The starting design was a nanobody modelled against a helical surface of an ATP-binding protein from Bacteroidota. All structures and binding changes described here were computed predictions, not observations.

Target: MNYSYKIPCRKEKLRDIRGFVKEVLNKHSISEIDVSTLVLAIDEVCANLIIHGHGCNPKDSIELEIKVAGDLRVEFNIIDSVDMFDISAYKEPKIEDVVRKQRKGGIGLILVKRIMDDIQIIKESKKNICRLTKKVELR

Starting nanobody, numbered sequentially along the chain: QVQLQESGGGLVQAGGSLRLSCAASGSTSSILVMGWYRQAPGKQRELVAVIVHRYTVYADSVKGRFTISRDNAKNTVYLQMDSLRPEDTAVYYCNAYLRDSLRDGYWGQGTQVTVSS

Predicted complex (target, then binder):
């Protein structure tokens, strides 16, 4: 099953993304632990794109697609027309950078890498896709 | 909303151990992520460890020496600090984030850890 949701790049719309992810995952009876950790991970990636990628410009938008496979593999595609930070190549930054990013969400990207089974950045001529995949458990 | 209270800091000799505790009170049912940060004099605050469910993240400087753990029934996070070094001297802060995001974090007042040589 495929689900899609598009939001303007406003911080307050992150609540709508979190609600969308919760709704889709709960519809598929995914465990509460996996729901809460995946909502956290997707919120963090979207927040970084809105704040750092788009500068909170409400005329810009990002799209989140969720694919739930029959083998309990959930695939998130975060679709953006600007260059994305390459989360899959993310390395632990210097201590100063970690502290600075934690104030602005830096710890979250390290945590996203720990939570997700796979993270890919897919560059197309007019779009960038951040693809995050996790094998989940049912409740 | 959420209040955090650290305890367990103090003066210890190099090679020694301390266990920090941080109890959360208030609207604690929303807390998903808890962690520890530290700030040495003249330095910026830095990550020490964070925990969410079974997932943990440690700063490289403390891996293998420090262990973060959490008791959800008591709404308390712990930091077991072993093989302490003088460079671990800092104010240690407890931190918690709500289920909704990592942007609305709460901080404790801090507890001083001093490691003497």
């Amino acid at each position: 099953m495929n689900y899609s949701y598009k939001i303007p790049c406003r911080k307050e719309k992150l609540r709508d993304i979190r609600g969308f992810v919760k709704e889709v995952l709960n519809k598929h009876s995914i465990s509460e632990i996996d729901v809460s950790t995946l909502v956290l991970a997707i919120d963090e990636v979207c927040a970084n794109l809105i704040i750092h990628g788009h500068g909170c410009n409400p005329k810009d938008s990002i799209e989140l697609e969720i694919k739930v496979a029959g083998d309990l593999r959930v695939e998130f595609n975060i679709i953006d027309s600007v260059d994305m930070f390459d989360i899959s190549a993310y390395k632990e930054p210097k201590i100063e950078d970690v502290v600075r990013k934690q104030r602005k969400g830096g710890i979250g990207l390290i945590l996203v890498k720990r939570i997700m089974d796979d993270i890919q950045i897919i560059k197309e001529s007019k779009k960038n896709i951040c693809r995050l995949t996790k094998k989940v458990e049912l409740r | 909303q959420v209040q955090l209270q650290e305890s367990g800091g103090g003066l210890v000799q190099a090679g020694g151990s301390l266990r920090l505790s941080c109890a959360a009170s208030g609207s604690t049912s929303s807390i998903l992520v808890m962690g520890w940060y530290r700030q040495a004099p003249g330095k910026q605050r830095e990550l020490v460890a964070v925990i969410v469910h079974r997932y943990t993240v440690y700063a490289d400087s403390v891996k293998g020496r420090f262990t973060i753990s959490r008791d959800n029934a008591k709404n308390t996070v712990y930091l077991q600090m072993d093989s302490l070094r003088p460079e671990d001297t800092a104010v240690y802060y407890c931190n918690a984030y709500l289920r909704d995001s990592l942007r609305d974090g709460y901080w404790g007042q801090g507890t001083q850890v001093t490691v003497s040589s």

CDR1 rested on the target's Ser36 and Leu40. CDR2 reached from target Ile33 and Thr37 across to Ile110, Leu111, Arg114 and Ile115, while CDR3 met target Arg18, Leu40, Asp43 and Ala47. Each trial mutated the parent sequence, the best nanobody up to that point.

## Trial 1

With D100R in CDR3, predicted engagement of the target was preserved. Asp100 had packed against target Arg18 and formed a backbone hydrogen bond with it, whereas arginine only grazed target Arg18 and Asp43. The acidic side chain appeared dispensable, and the parent sequence was kept.

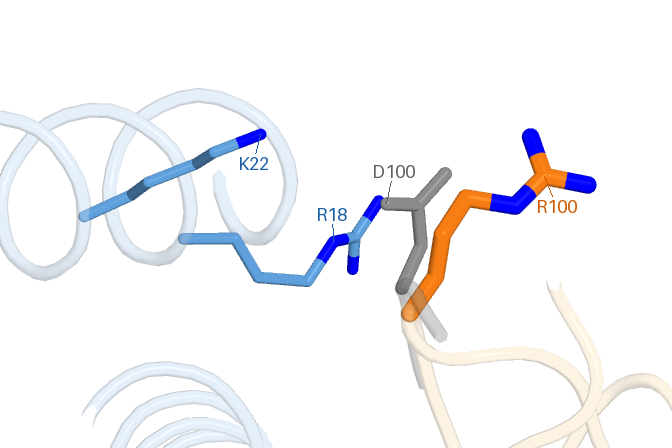
D100R near target Arg18 and Lys22, with the old side chain gray, the new one orange and target residues blue. Only one of the repeated predictions is pictured each time, with dashes for its possible hydrogen bonds; only those that persist from model to model count as bonds in the text.

## Trial 2

For V33L in CDR1 with V57P in CDR2, the prediction was sharply reduced binding. Val33 had packed on target Leu40, and Val57 on target Ile110 and Leu111. The mutant could not be placed reliably, so the cause was unclear, and both mutations were dropped.

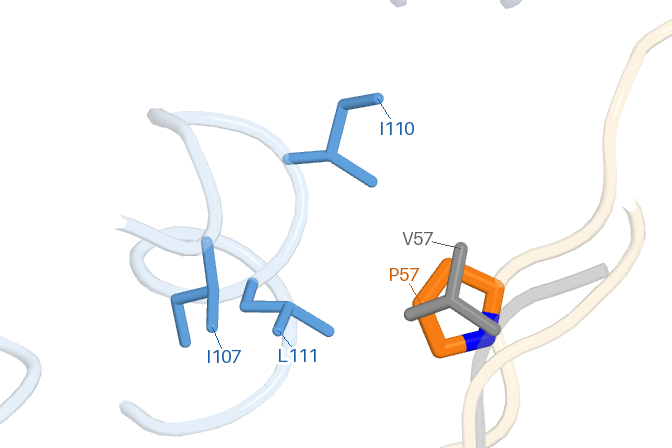
V57P with target Ile107, Ile110 and Leu111.

## Trial 3

After R54P and V57Y in CDR2, predicted binding deteriorated greatly. Arg54 had lain near target Lys134, while proline just brushed target Ile33. Tyr57 kept target Ile110 but lost Leu111. The nanobody shifted, and its His53 lost the hydrogen bond to target Ser36. Proline's rigidity or tyrosine's bulk may have displaced the loop, and neither was kept.

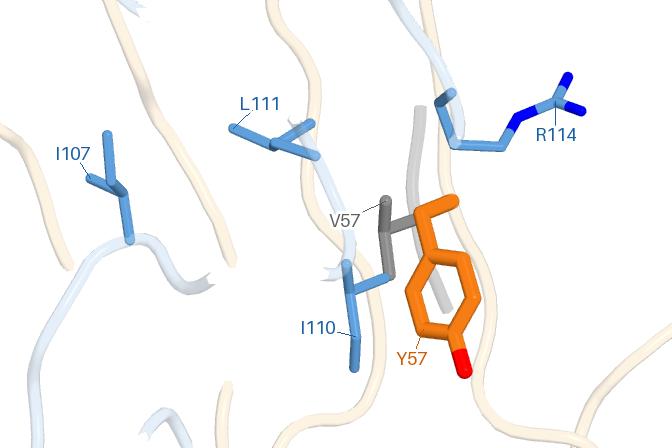
V57Y with target Ile107, Ile110, Leu111 and Arg114.

## Trial 4

Once R103N was introduced in CDR3, the modelled interaction weakened greatly. The arginine had formed a salt bridge with target Asp43 and packed on target Ala47, despite the nearby positive charge of target Arg18. Short, neutral asparagine only skimmed the target's own Arg103, and the nanobody moved. The salt bridge seemed to be an anchor, and arginine stayed.

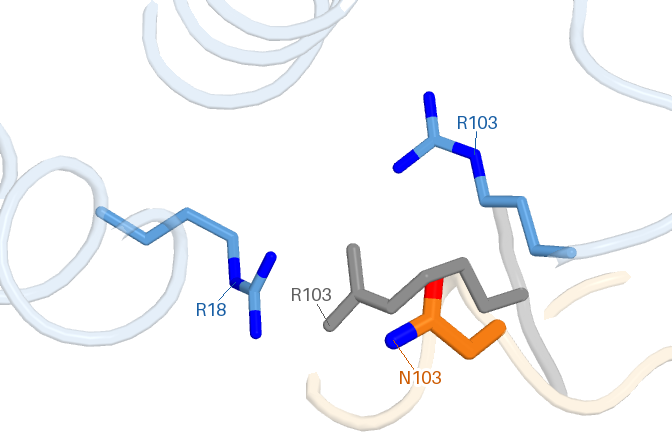
R103N near target Arg18 and Arg103, with the old binder laid onto the new pose.

## Trial 5

With R99E and D100G in CDR3, predicted engagement was enhanced. Arg99 had hardly touched target Ser36, whereas glutamate formed a salt bridge with target Lys22. Gly100 gave up the hydrogen bond to target Arg18 and lay lightly against it and target Val39, Leu40 and Asp43. Better charge matching or a more flexible loop could have helped. The double mutant became the parent sequence.

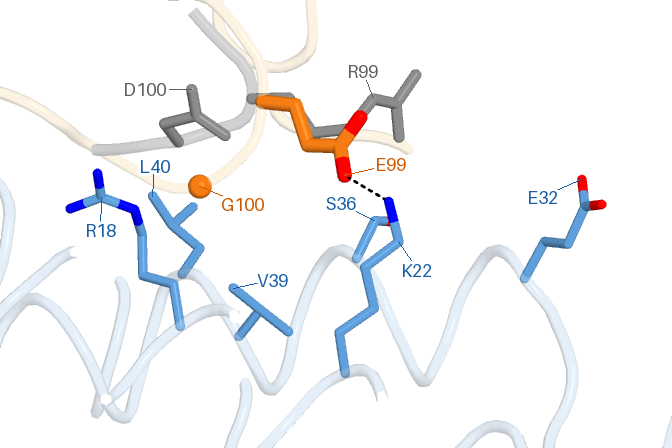
R99E and D100G with target Arg18, Lys22, Ser36, Val39 and Leu40.

## Trial 6

For S30N in CDR1 with V52F in CDR2, the prediction was reduced binding. Position 30 made no stable contact in either form. Phe52 exchanged valine's contact with target Leu111 for Thr37, Leu40 and Ile115, but the binder's Leu32 lost target Leu40 and its His53 lost target Thr37. The ring may have crowded its neighbours, though its effect was not isolated. The pair was discarded.

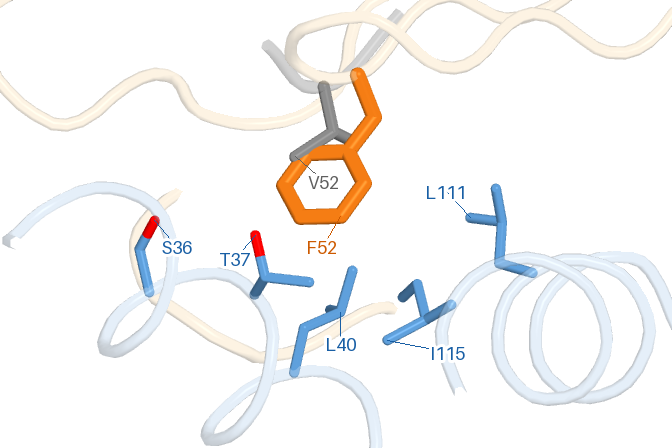
V52F with target Ser36, Thr37, Leu40, Leu111 and Ile115.

## Trial 7

After H53E and V57F in CDR2, predicted binding fell steeply. Glu53 kept target Ile33 but lost histidine's contacts with Ser36 and Thr37. Phe57 left target Ile107, Ile110 and Leu111 for Arg114. The nanobody shifted, pulling its Tyr55 off target Arg114 and Ile115. Either mutation could have unseated the loop, and both were dropped.

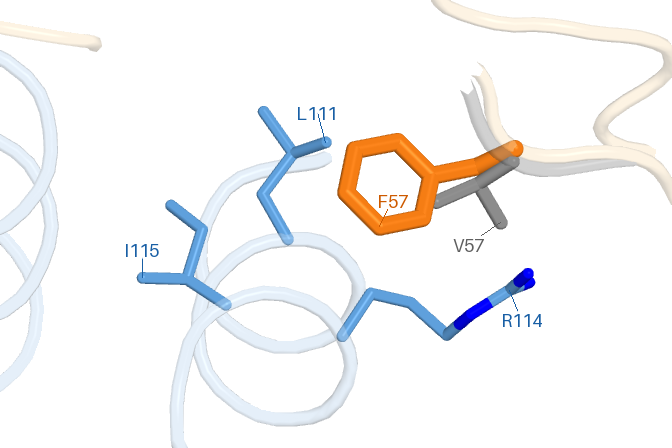
V57F with target Leu111, Arg114 and Ile115, with the old binder laid onto the new pose.

## Trial 8

Once L98P was introduced in CDR3, the modelled interaction persisted essentially unaltered. Neither residue held a steady target contact. The binder's Glu99 lost its salt bridge to target Lys22, suggesting that this pairing mattered little. The parent sequence was unchanged.

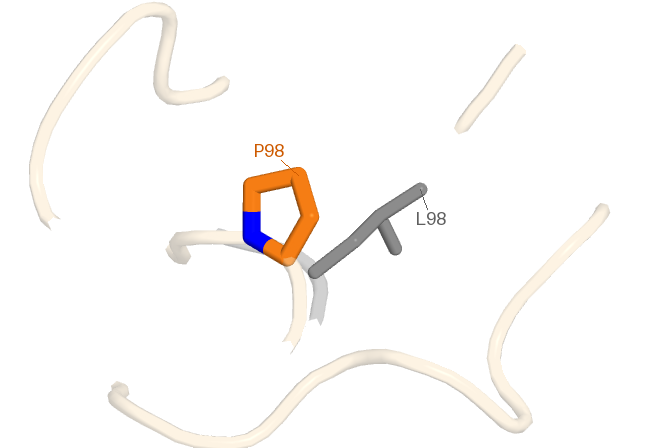
L98P, with no target residue close enough to be drawn.

## Trial 9

With G100E in CDR3, predicted engagement stayed about level. Where glycine had made only light contact, glutamate packed on target Val39 and took over the salt bridge to target Lys22 from the binder's Glu99. This exchange apparently added nothing, and glycine was retained.

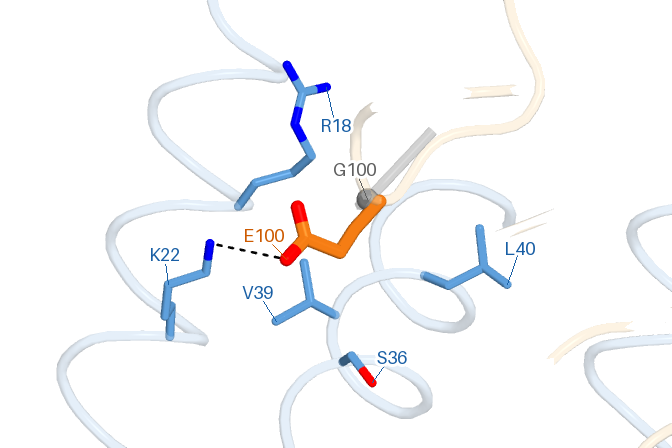
G100E with target Arg18, Lys22, Val39 and Leu40.

## Trial 10

For L32G in CDR1, the prediction was stronger binding. Leucine had packed on target Ser36 and Leu40, while glycine made no lasting contact. The binder's Val52 left target Leu111, and its Glu99 traded the salt bridge for a hydrogen bond to target Ser36. Removing bulk may have let the loops settle more comfortably. L32G joined the parent sequence.

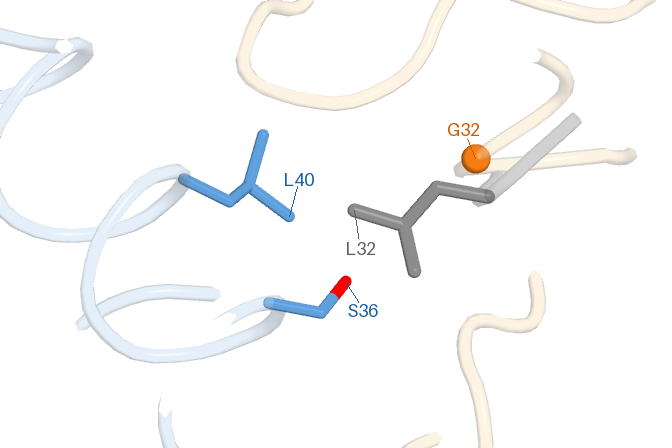
L32G with target Ser36 and Leu40.

## Trial 11

After T56Y in CDR2 and G100I in CDR3, predicted binding deteriorated greatly. Thr56 had formed a backbone hydrogen bond with target Arg114, which tyrosine scarcely touched. Ile100 gained one with target Arg18, but the binder's Val52 lost target Leu40 and its Glu99 lost target Ser36. Either larger side chain may have disturbed the fit, and neither was kept.

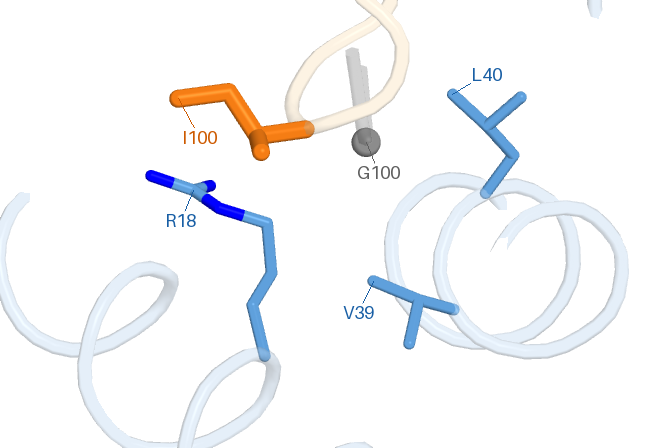
G100I with target Arg18, Val39 and Leu40.

## Trial 12

Once L102F was introduced in CDR3, the modelled interaction became much weaker. Phenylalanine kept leucine's contact with target Leu40 and added Glu44, Gly108 and Leu111. The wider contact did not explain the loss, although a rigid ring beside a charged glutamate may have fitted poorly. Leucine stayed.

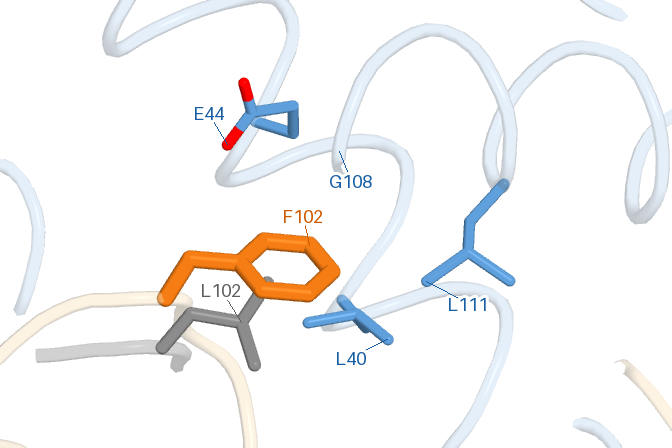
L102F with target Leu40, Glu44, Gly108 and Leu111.

## Trial 13

With Y55H in CDR2 and E99I in CDR3, predicted engagement was severely impaired. His55 kept target Ile115 and hydrogen-bonded to the backbone of target Arg114, but lost tyrosine's packing on Thr37 and hydrogen bond to Lys134. Ile99 packed on target Ser36, but its side chain could not hydrogen-bond. Either polar loss could have contributed, and both mutations were rejected.

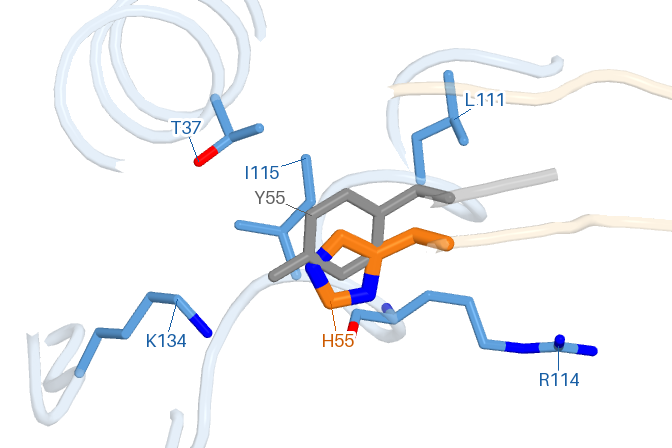
Y55H with target Thr37, Arg114, Ile115 and Lys134.

## Trial 14

For H53N in CDR2 with R103Y in CDR3, the prediction was far weaker binding. Asn53 lost target Thr37 but hydrogen-bonded to target Ser36 and the Ile33 backbone. Tyr103 packed on the target's Leu14 and Arg103, giving up the salt bridge to Asp43. That loss echoed R103N, though H53N may have shared the cost. The parent sequence stood.

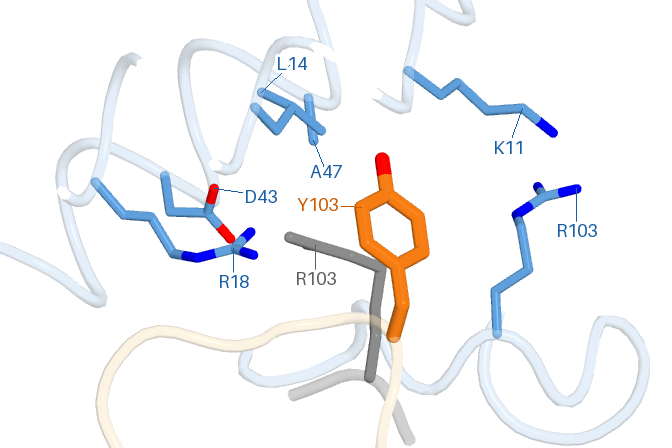
R103Y with target Leu14, Arg18, Asp43, Ala47 and Arg103.

## Trial 15

After L102V in CDR3, predicted binding declined. The shorter valine packed on target Ile107 instead of Leu40. Together with L102F, this suggested that the site suited leucine's particular length and shape, and leucine was retained.

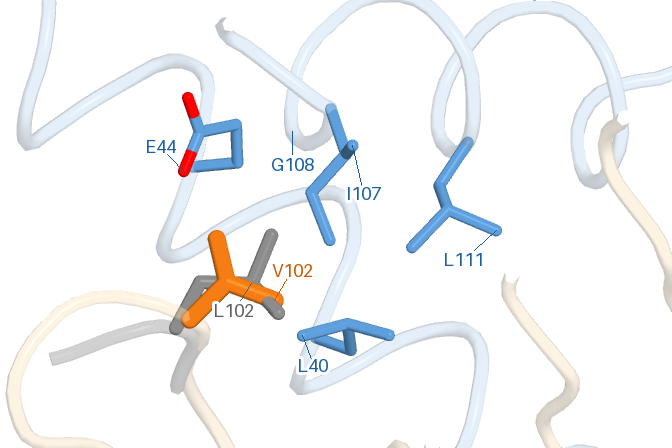
L102V with target Leu40, Glu44, Ile107 and Leu111.

## Trial 16

Once V33M in CDR1 and Y55M in CDR2 were introduced, the modelled interaction weakened. Position 33 moved from target Leu40 to Leu111. Met55 still packed on target Arg114 and Ile115 but, like histidine, lost Thr37 and the hydrogen bond to Lys134. Tyrosine's ring and hydroxyl may have mattered, though V33M confounded the comparison. Neither mutation was kept.

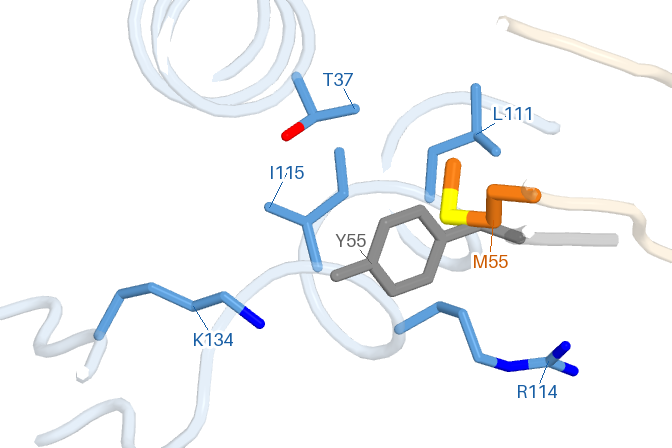
Y55M with target Thr37, Arg114, Ile115 and Lys134.

## Trial 17

With R54G in CDR2, predicted engagement was heavily impaired. Glycine made no steady contact and removed a positive charge near target Lys134, which should have eased repulsion. The contacts therefore did not explain the result, though arginine may have supported the loop's shape. It was retained.

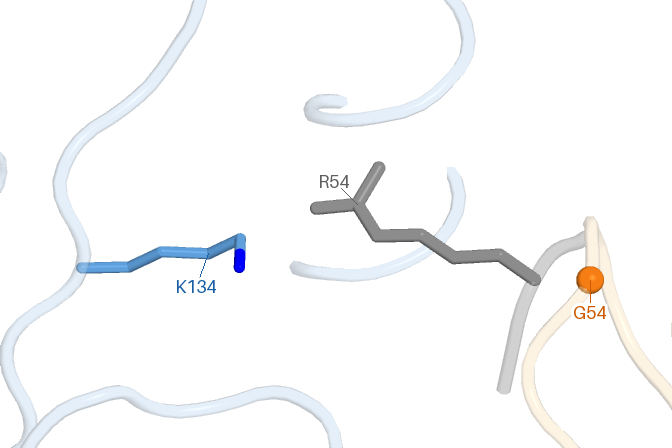
R54G near target Lys134.

## Trial 18

For V52F alone in CDR2, the prediction was stronger binding. Valine had packed on target Leu40, and phenylalanine extended this to Ser36, Thr37 and Ile115. The binder's His53 gained packing on target Ser36, while its Val33 lost target Leu40. Unlike in trial 6, position 32 was glycine, which plausibly left room for the ring, although S30N was also absent. V52F was carried forward.

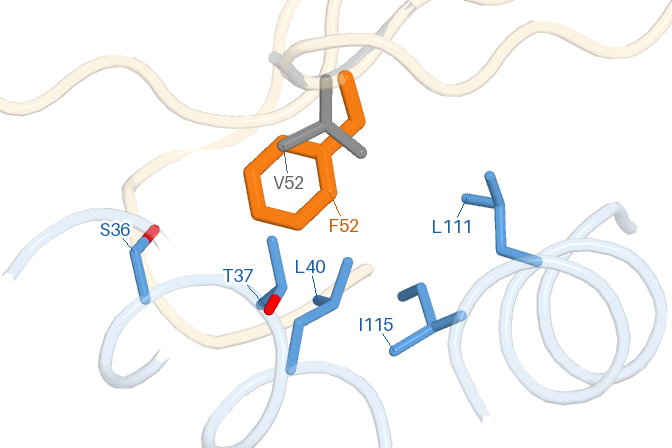
V52F with target Ser36, Thr37, Leu40, Leu111 and Ile115.

## The resulting design

The best design carried L32G, V52F, R99E and D100G. It was predicted to bind far better than the start, with a confidently modelled interface.

Final sequence: QVQLQESGGGLVQAGGSLRLSCAASGSTSSIGVMGWYRQAPGKQRELVAVIFHRYTVYADSVKGRFTISRDNAKNTVYLQMDSLRPEDTAVYYCNAYLEGSLRDGYWGQGTQVTVSS

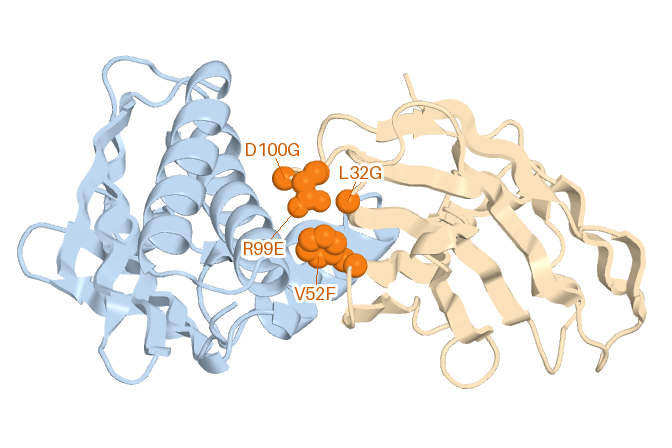
The final complex, with the target pale blue, the binder pale orange and side chains that differ from the start as orange spheres.

The predictions favored a binder that covered the target's hydrophobic helical surface and secured its polar edges. In CDR2, that meant an aromatic Phe52 over target Thr37, Leu40 and Ile115, paired with a small residue at binder position 32. His53 hydrogen-bonded to target Ser36, Tyr55 to Lys134 and the Thr56 backbone to Arg114, while compact Val57 covered target Ile110 and Leu111. Replacements at 53, 55, 56 and 57 all fared poorly, but were tested only in pairs.

In CDR3, the predictions favored leucine at 102, against target Leu40 and Ile107, and a long, positive Arg103 reaching target Asp43. Glu99 offered a hydrogen bond to target Ser36, while positions 98 and 100 tolerated some variation. The predictions argued against resizing Leu102, adding bulk merely to gain contacts, and removing the binder's Arg54 or Arg103, even though each sat near a positive charge on the target.